Designing a nanobody against a DUF1937 domain

The target is a DUF1937 domain-containing protein from a viral metagenome. The site is helical, mixing charged side chains with tyrosines and leucines. All structures and binding effects here are model predictions, and experiments might show otherwise.

Target sequence: MEKTSEITYLASVYFSPDWKVKEHRYNLACQACNFLIRDENIMVFSPIVHWHHVSVRFGIPGDYQTWKEYNGRMIELLSSFTILLTNDWEESKGGADELEYAQLLGKPIKTLKHLKNNKFKLLD

Starting nanobody: QVQLVESGGGLVQAGGSLRLSCAASGATSSLYAMTWFRQAPGKEREFVAAVAWRTGSATYLPSVKGRFTISRDNAKNTVYLQMSSLKPEDTAVYYCGGSLSYSGRRVESIDYWGQGTQVTVSS

Computed backbone of the complex, before any changes:
């Protein structure tokens, strides 16, 4: 049987007025992507991993409204939606809105749980 | 802005069919979702069905799934709710909502509302 490639949209908390918190969230998204690619053999797109350095280098605001159109189109195009579930996930109003859109679009929803020592577990 | 005008409501016998329309005008390219809600007397507005503006993907309240179909006509900027196998409990004022946010499922996510159209299903 041929295994179909599946590209998931990884939603995670990002924006903070505190640069150190924002950088931490970026690094965590990177670690989550590494886990998905290497341990789960899952193709992933993270808007945070993809755009963080561009945003910082050129002063593009990193807030939800600035990236909403781009992220919405990626959610439409990709095959599934994965939540990076961190202890601060509930702070992301943009993440909640993205999740509801993925549900409207009928996308499979998965949860990637962040565990102690920066380990992860993909929940079904 | 966006203006929404519903039509197609009326009185119908149980088991019958109606087609509701919601004509959208103005800055409609900014919409992410169009949603039908309904409100029976003494109750809160209830989500019925939503359609993604760009893709046509749809979701439904479980009690209407299989009986109602939401669709979008790109050429007319109009969203339809085709209702069939109607039951007396479907009696309500039906509202069309448009969302500038991704989510159109919750009342608080709706940026634009139509005036509502009455649907009455007699036994």
């Amino acid at each position: 049987m041929e295994k179909t490639s599946e590209i998931t949209y990884l939603a995670s908390v990002y924006f903070s007025p505190d640069w150190k918190v924002k950088e931490h969230r970026y690094n965590l998204a990177c670690q989550a992507c590494n886990f998905l690619i290497r341990d789960e053999n899952i193709m992933v797109f993270s808007p945070i991993v993809h755009w963080h350095h561009v945003s910082v280098r050129f002063g593009i605001p990193g807030d939800y409204q600035t990236w909403k159109e781009y992220n919405g189109r990626m959610i439409e195009l990709l095959s599934s939606f994965t939540i990076l579930l961190t202890n601060d996930w509930e702070e992301s109003k943009g993440g909640a809105d993205e999740l509801e859109y993925a549900q409207l679009l009928g996308k499979p929803i998965k949860t990637l749980k962040h565990l102690k020592n920066n380990k992860f577990k993909l929940l079904d | 802005q966006v203006q929404l005008v519903e039509s197609g409501g009326g009185l119908v016998q149980a088991g019958g069919s109606l087609r509701l329309s919601c004509a959208a005008s103005g800055a409609t390219s900014s919409l992410y979702a169009m949603t039908w809600f309904r409100q029976a007397p003494g109750k809160e507005r209830e989500f019925v069905a939503a359609v993604a503006w760009r893709t046509g993907s749809a979701t439904y309240l479980p009690s209407v799934k299989g009986r109602f179909t939401i669709s979008r006509d790109n050429a007319k900027n109009t969203v339809y709710l085709q209702m069939s196998s109607l039951k007396p409990e479907d009696t309500a004022v039906y509202y069309c909502g448009g969302s500038l946010s991704y989510s159109g499922r919750r009342v608080e996510s709706i940026d634009y509302w139509g005036q509502g159209t009455q649907v009455t299903v007699s036994s």

Numbering runs sequentially along each chain, not by an antibody scheme. Mutations are always in the binder, and each candidate is compared with the parent sequence, the best design so far.

Is binding impaired by R54->H + A58->E? Yes, it is predicted to be severely impaired. In CDR2, R54 forms a salt bridge with target E76, while A58 only grazes target L104. Histidine is shorter and mostly neutral, so it may lose that pairing, but the candidate has no reliable pose and either mutation could be responsible.

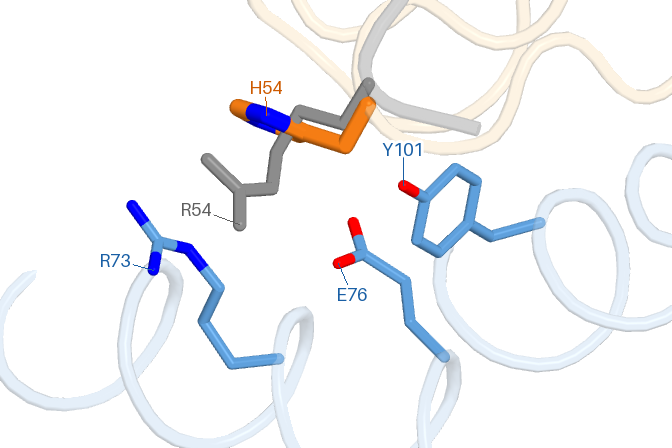
R54->H near target R73, E76 and Y101, with the old side chain gray, the new one orange and target residues blue. The close-ups each come from a single predicted structure, whose polar contacts are dashed; the text follows the consensus of the predictions, so the two can differ.

Does S57->T favour or disfavour binding? It strongly disfavours modelled binding. S57, in CDR2, rests against target L105, and with threonine the nanobody finds no dependable placement. The extra methyl may not fit, though the contacts do not explain so large an effect.

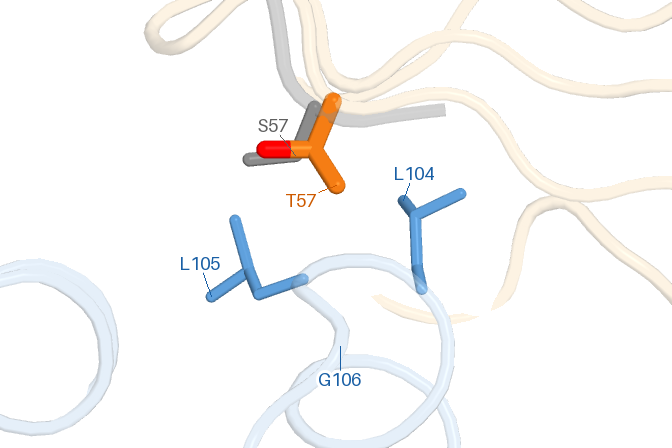
S57->T beside target L104, L105 and G106.

Would V51->F + S57->F count as affinity maturation? No, predicted affinity erodes sharply, and no convincing pose emerges. V51 only brushes target L104. A ring at 57 could crowd target L105, although a bulkier 51 might also disturb CDR2.

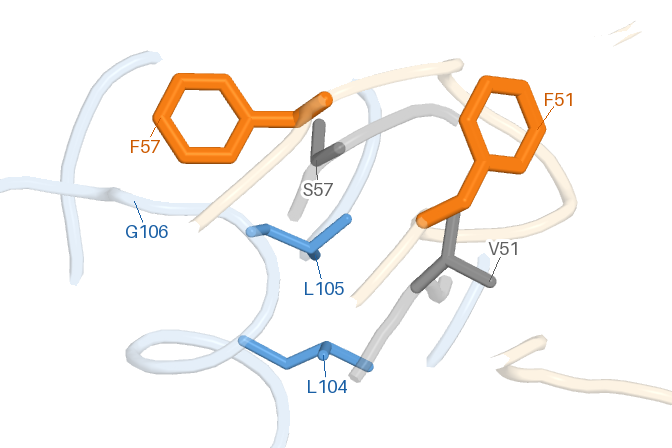
S57->F and V51->F with target L104, L105 and G106.

Is binding preserved, improved or reduced following A50->G + Y102->W? Reduced, in the prediction. A50 hardly meets target L104, but Y102, in CDR3, lies among target Y64, K68, G72, D97, E98 and Y101, hydrogen bonding to the backbone of K68 and G72. With the new pose uncertain, we cannot separate a larger ring from a more flexible backbone.

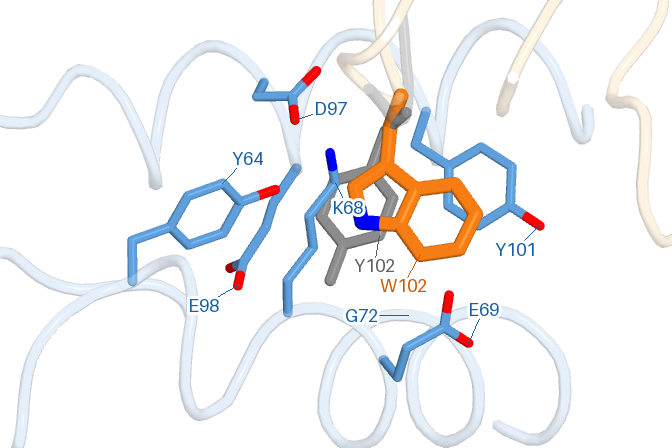
Y102->W among target Y64, K68, G72, D97 and Y101.

Is binding impaired by Y102->W + R106->K? No, it is expected to be preserved. W102 fills much the same site, hydrogen bonding to target Y64 and the K68 backbone, and K106 retains arginine's salt bridge with target E100, though some contacts elsewhere lapse. Tryptophan can therefore fit, which casts suspicion on A50->G in the previous candidate. The parent sequence stays.

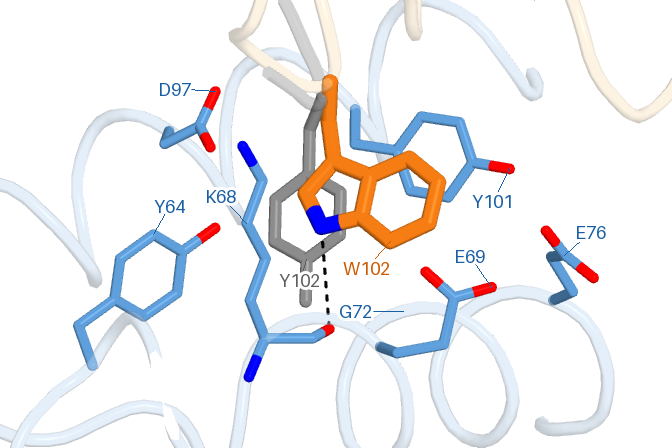
Y102->W with target Y64, K68, E69, D97 and Y101.

Does L100->I favour or disfavour binding? Neither, by the computation. This CDR3 residue hydrogen bonds to target K68 through its backbone, which isoleucine does equally well. We keep leucine.

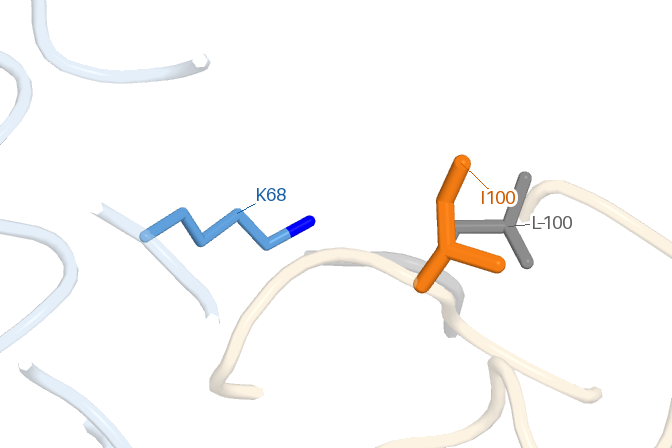
L100->I beside target K68.

Would Y32->F be an affinity-maturing change? Yes, predicted affinity matures. In CDR1, Y32 packs against target K68 and Y101; phenylalanine keeps those contacts and adds target E69 and G72. Shedding a hydroxyl with no target partner plausibly lets the ring settle closer. F32 enters the parent sequence.

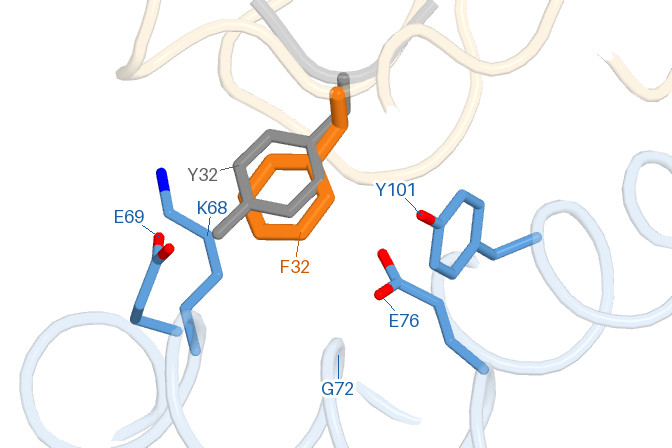
Y32->F among target K68, E69, G72 and Y101.

Is binding preserved, improved or reduced following T55->V + G104->Y? Improved, according to the model. In CDR2, V55 keeps threonine's contact with target L105 and adds target E76. In CDR3, where glycine made no lasting contact, Y104 lies against target E100 and L104 and hydrogen bonds with E100. Binder S57 also gains a hydrogen bond to the target L104 backbone. Greater nonpolar coverage probably helps, but the credit cannot be divided. Both mutations are carried forward.

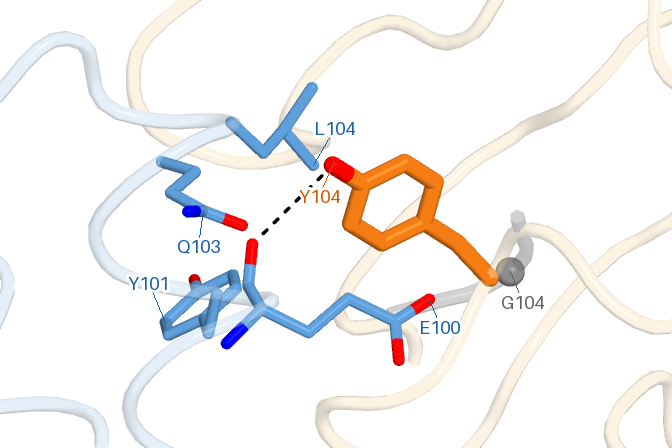
G104->Y with target E100, Y101, Q103 and L104.

Is binding impaired by R105->T? No, modelled binding holds. This CDR3 residue keeps its backbone hydrogen bond to target E100, and threonine adds one from its side chain, without evident benefit. Arginine stays.

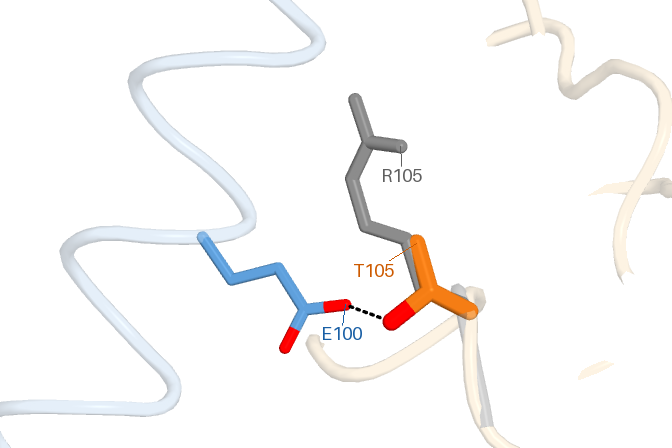
R105->T beside target E100.

Does Y104->A + R105->L favour or disfavour binding? It heavily disfavours predicted binding. Both residues lose their hydrogen bonds to target E100 and now scarcely reach it, while CDR2 loosens its hold on target L104 and L105. Since position 105 tolerates threonine, the missing ring is a likely cause, though leucine may contribute.

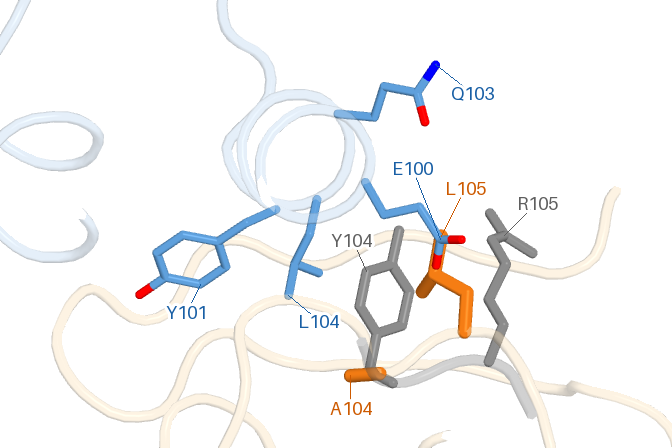
Y104->A and R105->L near target E100, Q103 and L104.

Would Y104->F mature affinity? No, computed affinity stays flat. Phenylalanine still covers target E100 and L104 and keeps its own backbone hydrogen bond to E100, losing the one to that residue's backbone. The ring seems to matter more than the hydroxyl. Tyrosine remains.

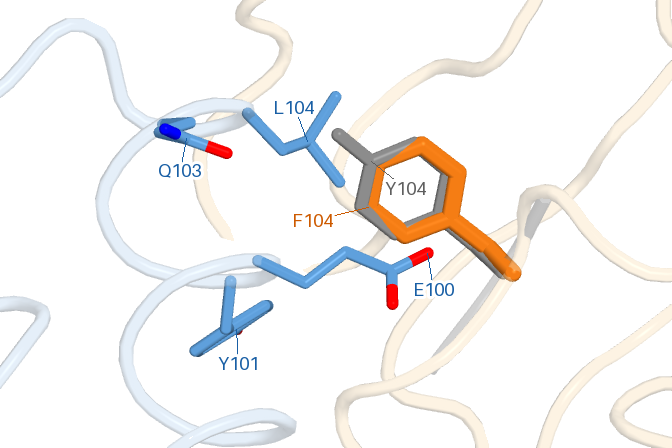
Y104->F with target E100, Y101, Q103 and L104.

Is binding preserved, improved or reduced following S101->V + Y102->R? Reduced, as modelled. V101 touches target Y64 just as serine does. R102 gains salt bridges with target D97 and E98, but gives up tyrosine's packing on G72 and its hydrogen bonds to the K68 and G72 backbone. Charge pairing seems a poor substitute for the ring, though valine may share the blame.

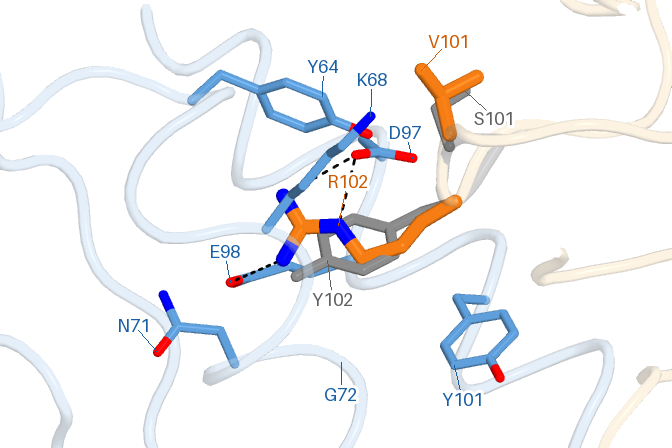
Y102->R and S101->V among target Y64, K68, D97 and E98.

Is binding impaired by A33->S + Y104->V? Yes, the model has it impaired. Position 33, in CDR1, only skims target L104 either way. V104 holds target E100 but no longer reaches L104, and binder R106 loses its salt bridge with E100. Valine is probably too short, although it is not tested alone.

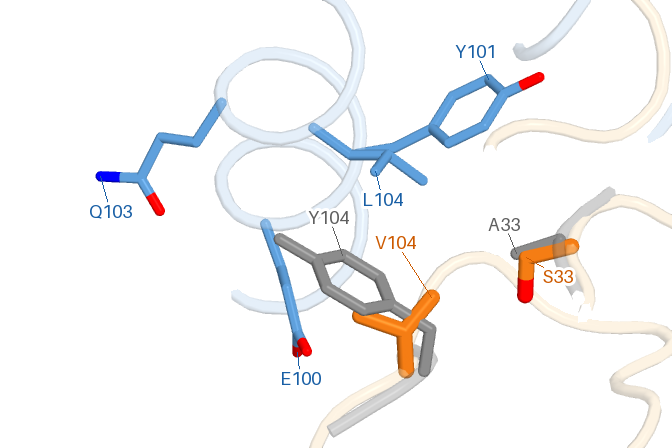
Y104->V and A33->S near target E100 and L104.

Does F32->W + Y102->T favour or disfavour binding? It is predicted to disfavour it. W32 trades target K68 for G72. T102 hydrogen bonds to target Y64 and the D97 backbone, but of tyrosine's broad packing only target Y101 remains. An underfilled site is a reasonable inference, with tryptophan's share unknown.

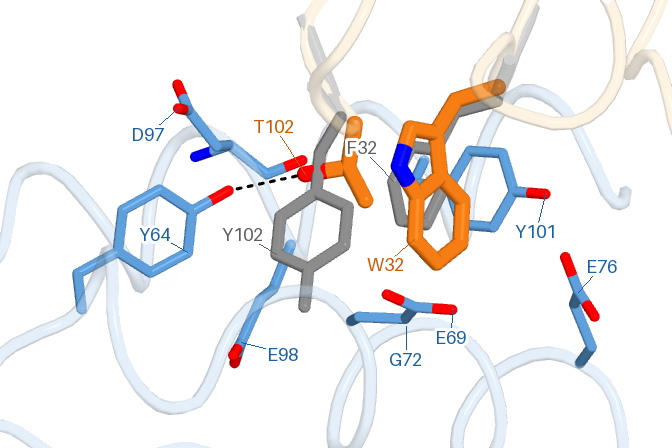
Y102->T and F32->W with target Y64, E69, G72, D97 and Y101.

Would T59->Y + S103->T count as affinity maturation? Yes, affinity is expected to rise. Y59, in CDR2, offers target L104 a broader surface than threonine does. In CDR3, T103 exchanges serine's hydrogen bond to target E100 for packing on D97 and E100. Binder R105 now forms a salt bridge with target E100 and a hydrogen bond to Q103. The pair may seat the loops more snugly, and both join the parent sequence.

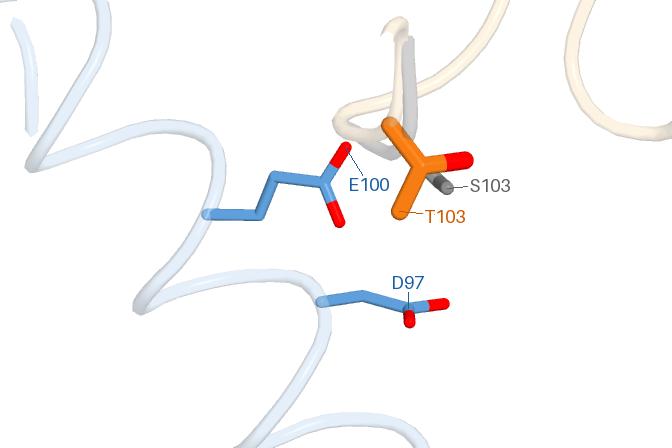
S103->T beside target D97 and E100.

Is binding preserved, improved or reduced following S57->L + R106->F? Greatly reduced in the prediction, with no trustworthy pose. R106 by now has no steady target contact, whereas S57 hydrogen bonds to the target L104 backbone and touches L105. Leucine lacks the hydroxyl and adds bulk, so crowding would fit every substitution tried at 57, though F106 is not cleared.

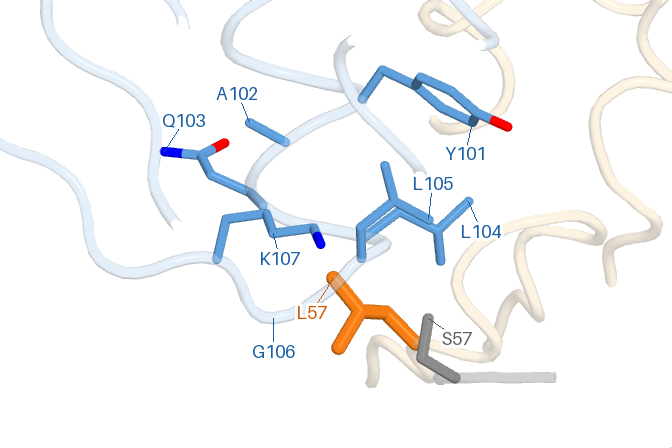
S57->L, laid onto the parent sequence's pose, near target L104, L105 and G106.

The best design carries Y32->F + T55->V + T59->Y + S103->T + G104->Y. It is predicted to bind far better than the starting nanobody, with a confidently modelled interface.

Final nanobody: QVQLVESGGGLVQAGGSLRLSCAASGATSSLFAMTWFRQAPGKEREFVAAVAWRVGSAYYLPSVKGRFTISRDNAKNTVYLQMSSLKPEDTAVYYCGGSLSYTYRRVESIDYWGQGTQVTVSS

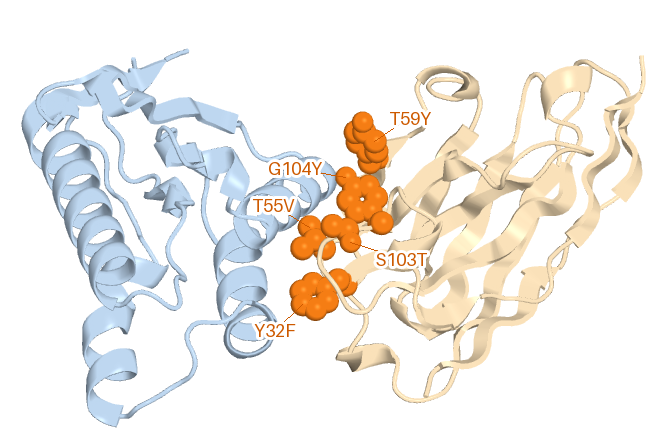
The final complex, with the target pale blue, the binder pale orange and side chains that differ from the start as orange spheres.

So what does this target want? The predictions favour aromatic rings on its helices: phenylalanine at binder 32 against target K68, E69 and Y101; tyrosine, or possibly tryptophan, at 102 between target K68 and Y101; and tyrosine or phenylalanine at 104 over target E100 and L104. In CDR2, they favour V55 and Y59 against the target leucines, with a small serine at 57. T103 packs on target D97 and E100, though like V55 and Y59 it is only tested with a partner mutation. Binder R54 pairs with target E69 and E76, and R105 with E100, while binder 100 contributes through its backbone.

The predictions argue against enlarging 57, even by a methyl, and, from paired mutations, against removing the ring at 102 or 104 or swapping R54 for histidine.